# Substitutions in a minibinder against a Bifidobacterium nucleotidyltransferase family protein

Target sequence: MTIKLDNGKLASIVKQYGVAELYVFGSVARDEALPDSDVDLLYRLKPGATLGMLSRQQLIDDLQHLFGREVSLLSYDSLIRHAQKSRASRMFLEHITPDLIRIV

Starting binder, 65 residues: NREFRIFLIYFLEDLRSVLRRFAAREAAGEAAGEEEEEELFDTLMHLLSMFRYFMSRYARRARAQ

The predicted pose of the binder on its target:
């Protein structure tokens, strides 16, 4: 099942948080999502931008409202940092990379 | 599934590391600044996301049997 996108609203939302790029991965990206599947998202920030815990939760809430589904939100920079020191994270990065689809 | 078992072994290494950080924080009495708390939270969310991803990937295979 493919998620429905309103590109105008999506771009507006992520711009408010300093997000430069947004990707989908997981079951949605593989077109294997069930109706109640979470939307797995990966973001990159603009150079110099930051996203604290409160702002991150606000972004998640906005995206959940937009998609009508639960959203799992991951930082690309965080994932790369973890993959340098964690074999689990390296496996994870290797598994999701072929499936990444840019939506912003 | 062999790949899922390998993931679990590595995942438990990461979980143990996080638990040691929690224990050290508790022993010190009070976490340092907001930045350290955000990093620990980020790590927990990262662990949860990985676990959810691999459970979903391999649970579908199990149901097909």

The site lay mostly on target helices, with polar S78, H82, S86, R87 and S89 alongside hydrophobic L79, A88, M91, F92 and I96. The binder's first helix ran past target S86 to H95, while its second stretched from target M53, over the strand residue L74, to F92 and H95. None of these binders was made or assayed: all structures and binding effects were computed.

## T43V/S49T/M50I

The predicted outcome of T43V/S49T/M50I was a loss of binding relative to the start. In the second helix, V43 only grazed target H82, against which threonine had rested. T49 kept serine's contact with target L74, and branched I50 held target S89 and F92 but lost A88. No single substitution could be blamed, and the start remained the running best.

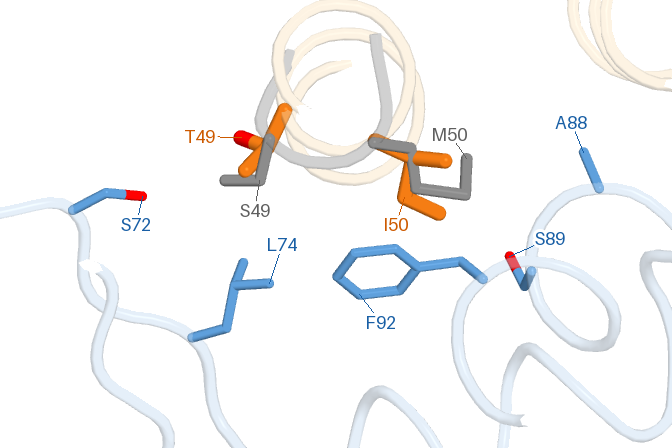
M50I and S49T, with old side chains in gray, new ones in orange, and target S72, L74, A88, S89 and F92 in blue. In every panel, a dashed line is a polar contact in that particular model; a bond that most other predictions lack is treated as absent in the text.

## T43V/H46I

In the T43V/H46I mutant, modelled binding was stronger than in the running best. Isoleucine gave up histidine's hydrogen bond to target S89 but kept L79 and H82 and added S78. V43 lay against target H82, which also gained a hydrogen bond from binder D14. Nonpolar side chains may suit the leucine and histidine ring on this target surface. Both substitutions were carried forward.

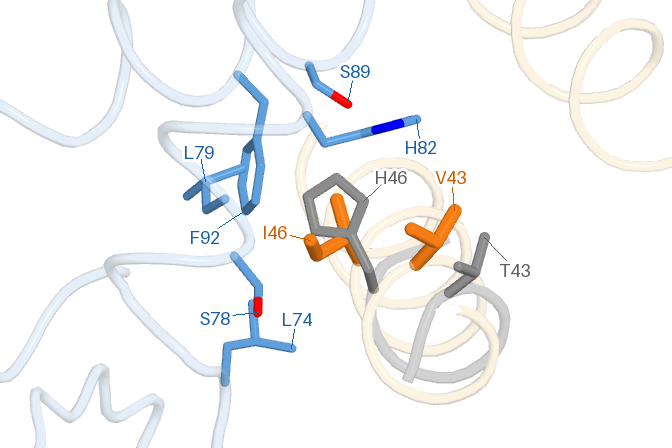
H46I and T43V beside target S78, L79, H82 and S89.

## E3M/E38S/S49I

The E3M/E38S/S49I mutant was predicted to bind about as strongly as the running best. M3 replaced a hydrogen bond to target H95 with nonpolar contact, and S38 stayed peripheral. I49 kept target L74 and exchanged F92 for F25 and S72. These trades may have balanced out, and none was kept.

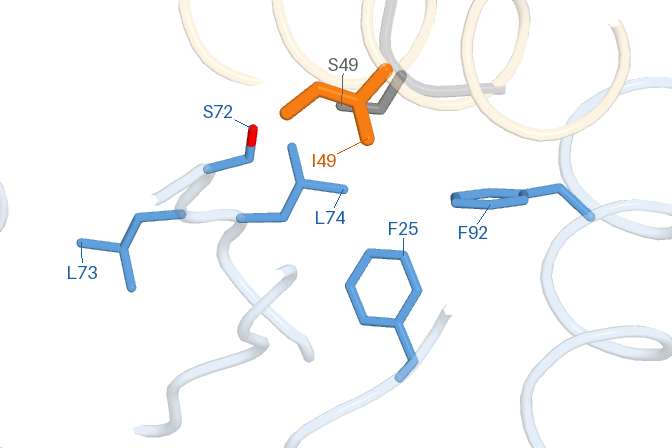
S49I among target F25, S72, L74 and F92.

## M50A

M50A brought no real change in computed binding. Methionine had spanned target A88, S89 and F92, whereas alanine reached only F92. On the first helix, binder F7 and Y10 picked up target A88 and M91 respectively, perhaps compensating. Methionine was retained.

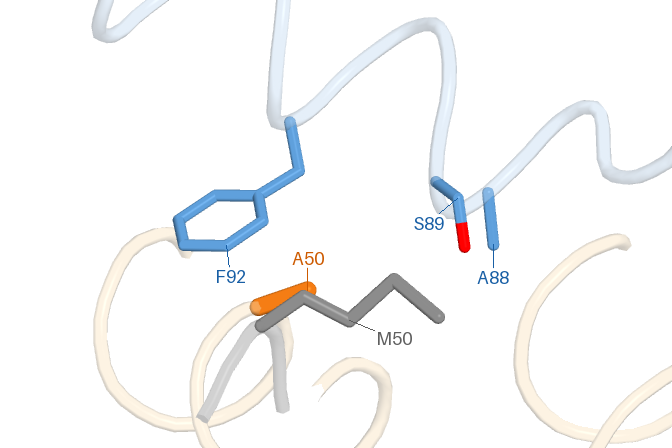
M50A facing target A88, S89 and F92.

## E39A/R60Y

With E39A/R60Y, predicted binding was about as strong as in the running best. Neither second-helix position held a steady target contact before or after, which may be why removing their charges mattered little. The pair was set aside.

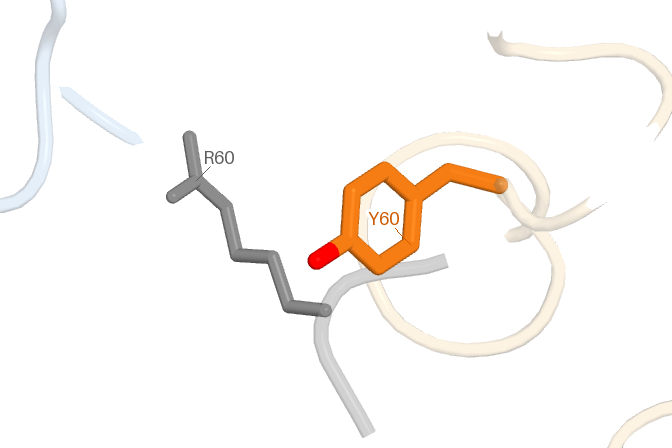
R60Y, with the old binder overlaid on the new pose and no target residue near enough to draw.

## D14Q/I46V

The D14Q/I46V mutant was expected to bind about as well as the running best. Q14 preserved aspartate's hydrogen bonds to target S86 and S89, though not to H82, suggesting that a neutral polar group could serve here. The smaller V46 stayed on target L79, trading S78 and H82 for L74. Neither was adopted.

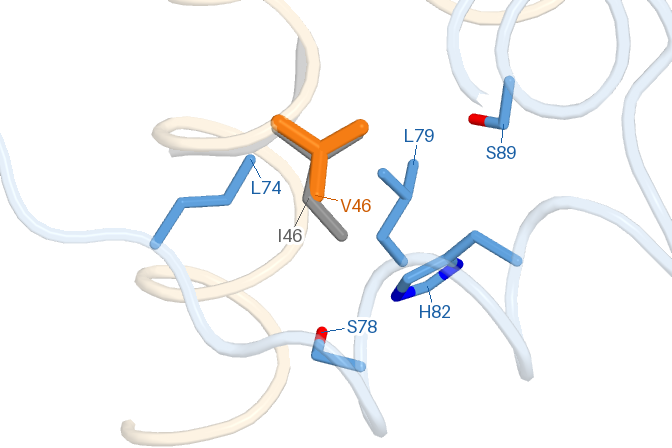
I46V near target L74, S78, L79 and H82.

## I6T/E38R/M45Q

The outcome of I6T/E38R/M45Q was a gain in predicted binding. Position 6 had no steady target contact in either form, R38 skimmed the target loop around L51 and G52 much as glutamate had, and Q45 remained marginal near target L74. Binder E39 gained a hydrogen bond to target S78, but binder D42 lost a salt bridge to target R56. The contacts did not clearly explain the gain, and all three substitutions were carried forward.

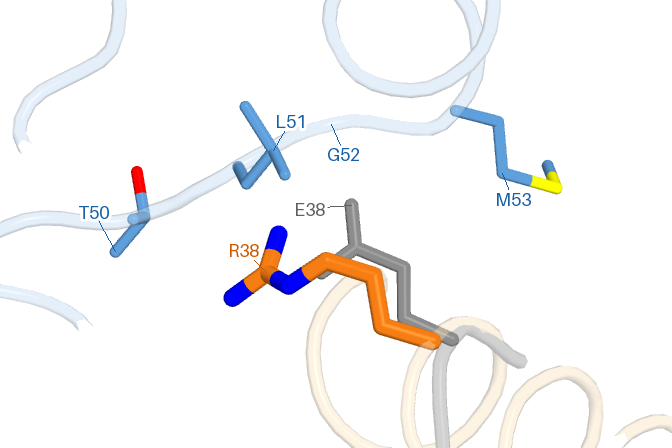
E38R beside target T50, L51, G52 and M53.

## F54A

In the F54A mutant, computed binding was weaker than in the running best. The phenylalanine ring, on the second helix, had nestled against target M91, F92 and H95, and alanine reached none of them. Binder E3 and F7 also came away from target M91. The ring probably both buried hydrophobic surface and supported its neighbors, and it stayed.

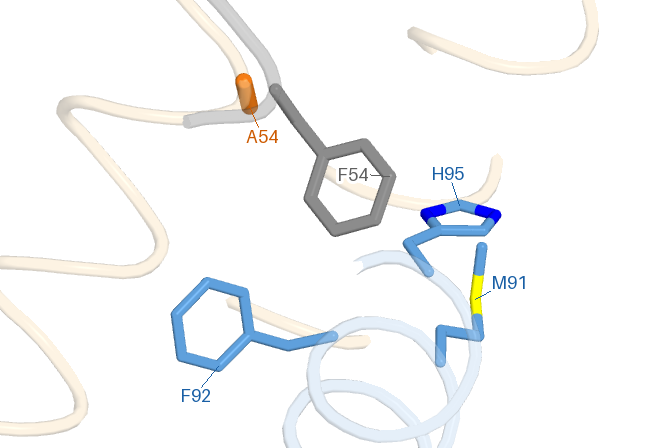
F54A opposite target M91, F92 and H95.

## D14F/Y53L

The D14F/Y53L mutant was predicted to bind far less strongly. F14 lay against target S86 and A88, but its ring could not replace aspartate's hydrogen bonds to H82, S86 and S89. L53 retained target F92 while losing tyrosine's reach to H95 and I96. A polar anchor and an aromatic contact were disturbed together, so their shares of the loss were unknown. Both substitutions were dropped.

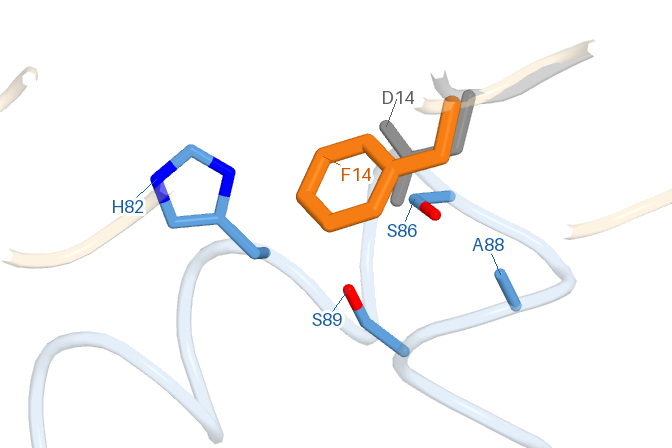
D14F among target H82, S86, A88 and S89.

## E37R/M50A

The computed outcome of E37R/M50A was essentially unchanged binding. Position 37 stayed off the target with either charge. A50 again kept only target F92, while binder F7 and Y10 again picked up target A88 and M91. The running best stood.

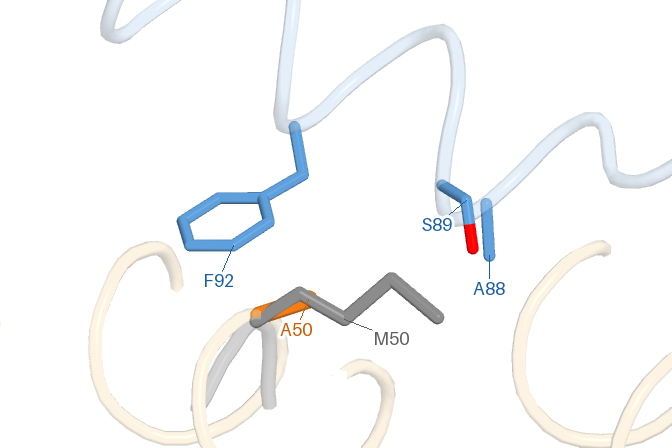
M50A, from the E37R/M50A mutant, with target A88, S89 and F92.

## Y10W

In the Y10W mutant, modelled binding roughly matched the running best. Tryptophan preserved tyrosine's contacts from the first helix to target R87 and A88, and extended to M91. Either ring seemed sufficient to cover this patch, and tyrosine remained.

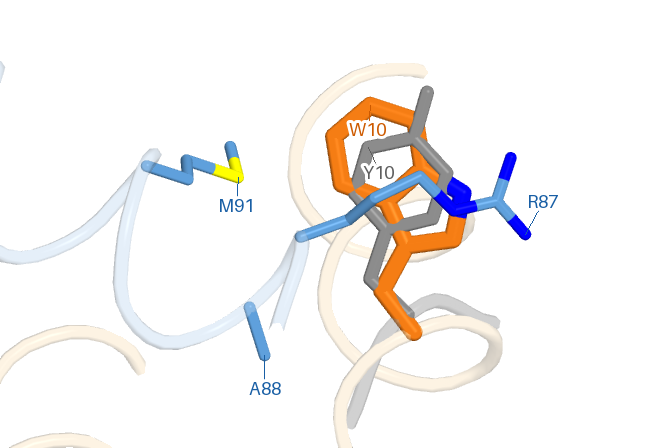
Y10W against target R87, A88 and M91.

## L40H/S49T/M50A

The L40H/S49T/M50A mutant was expected to bind less strongly. Position 40 had no steady target contact before or after. T49 added target F25 to L74, A50 withdrew from target A88 and S89, and binder D14 lost its hydrogen bonds to target H82 and S89. Since M50A alone had been tolerated, the cost probably came from its companions or the combination. Nothing was kept.

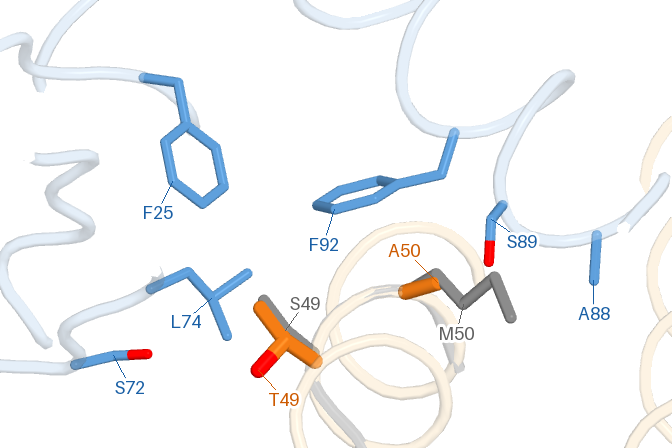
S49T and M50A with target F25, L74, A88, S89 and F92.

## A59L

A59L produced a predicted gain in binding. Neither alanine nor leucine at this position, late in the second helix, made steady contact with the target, so the contacts offered no explanation. Leucine might have improved packing within the binder itself. It joined the running best.

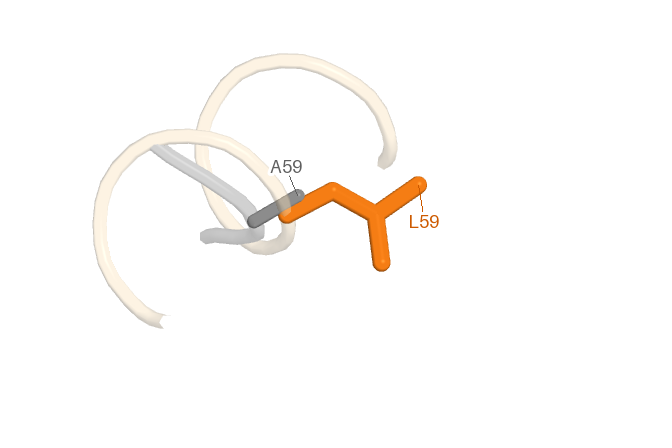
A59L, with no target residue close enough to show.

## L44S/S49T/M50A

In the L44S/S49T/M50A mutant, predicted binding was weaker than in the running best. Position 44 stayed off the interface, though a serine in place of leucine could have unsettled the helix. Once more T49 added target F25, A50 held only target F92, and binder D14 lost its hydrogen bonds to target H82 and S89. The set was discarded.

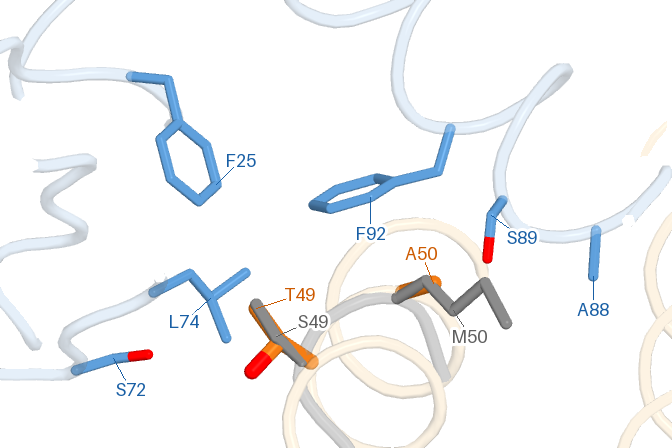
S49T and M50A, from the L44S/S49T/M50A mutant, near target F25, L74, S89 and F92.

## S49T

The S49T mutant was computed to bind about as strongly as the running best. Threonine, larger by a methyl group, kept target L74 and reached F25, while binder D14 kept its hydrogen bonds. S49T and M50A were thus each tolerated alone, so the losses in mutants carrying both may have come from their pairing, or from L40H and L44S. Serine was retained.

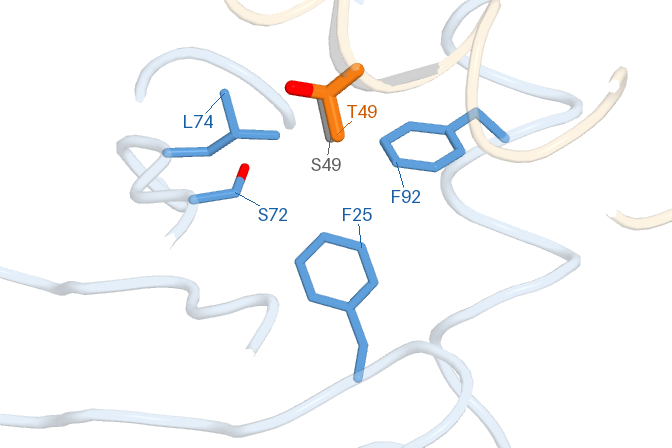
S49T beside target F25, S72, L74 and F92.

## E13D/I46L/R57S

The modelled outcome of E13D/I46L/R57S was a loss of binding. The shorter D13 lost glutamate's salt bridge to target R87, and S57 lost arginine's contact with target H95. L46 kept target L79 but shifted from S78 to H82 and F92, and binder D14 lost its hydrogen bond to target S89. Reduced reach was a plausible cause, although no substitution was isolated. None was carried forward.

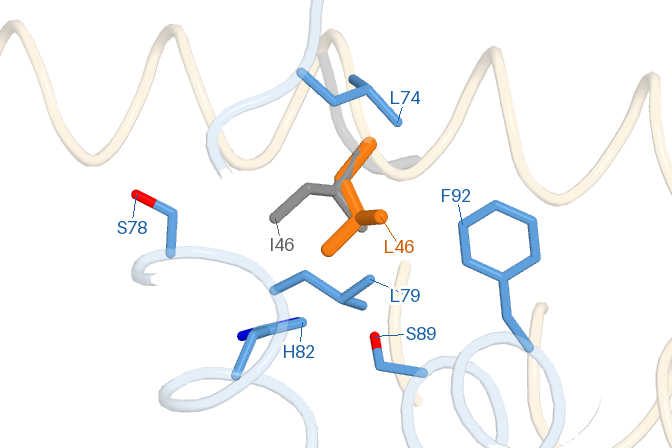
I46L among target S78, L79, H82, S89 and F92.

## L48K

With L48K, predicted binding was on a par with the running best. Neither leucine nor lysine at this second-helix position engaged the target steadily, so the new charge presumably had little to attract or repel there. Leucine stayed.

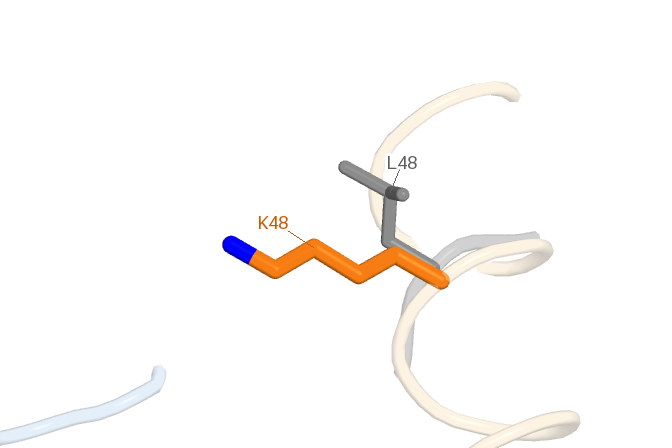
L48K, with no target residue within drawing range.

## The final design

The overall best combined T43V/H46I, I6T/E38R/M45Q and A59L. It was predicted to bind far better than the start, with a confidently modelled interface.

Final sequence: NREFRTFLIYFLEDLRSVLRRFAAREAAGEAAGEEEERELFDVLQILLSMFRYFMSRYLRRARAQ

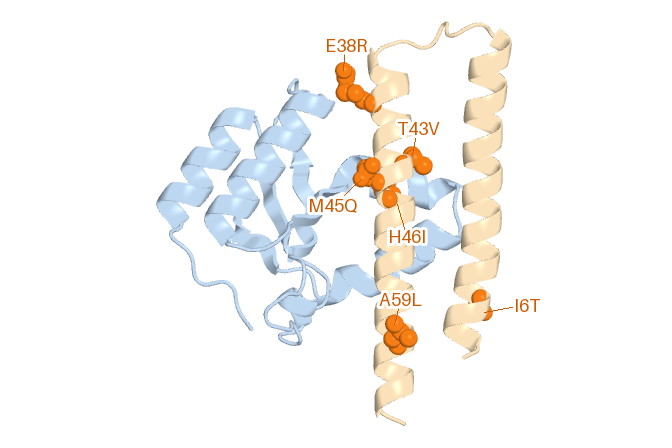
The final complex, with the target in pale blue, the binder in pale orange and the substituted side chains as orange spheres.

## What this target wants from a binder

The predictions favored large aromatic side chains over target M91, F92, H95 and I96. The evidence was clearest for binder F54, while Y53 was changed only alongside position 14. Near target L79 and H82, they favored branched nonpolar residues, with V43 and I46 succeeding as a pair. They also favored a hydrogen-bonding residue at binder position 14, aspartate or glutamine, facing target S86 and S89. Either tyrosine or tryptophan served at position 10, and the long side chains of binder E13 and R57 may have helped by reaching target R87 and H95.

Outside the core contacts, the predictions favored L59 and the combination of T6, R38 and Q45, for reasons that remained unclear. They argued against truncating F54, against the grouped changes E13D/I46L/R57S, and most strongly against D14F/Y53L. Binder positions 49 and 50 each tolerated a change, but every mutant that altered both, always with a third substitution, was predicted to bind more weakly.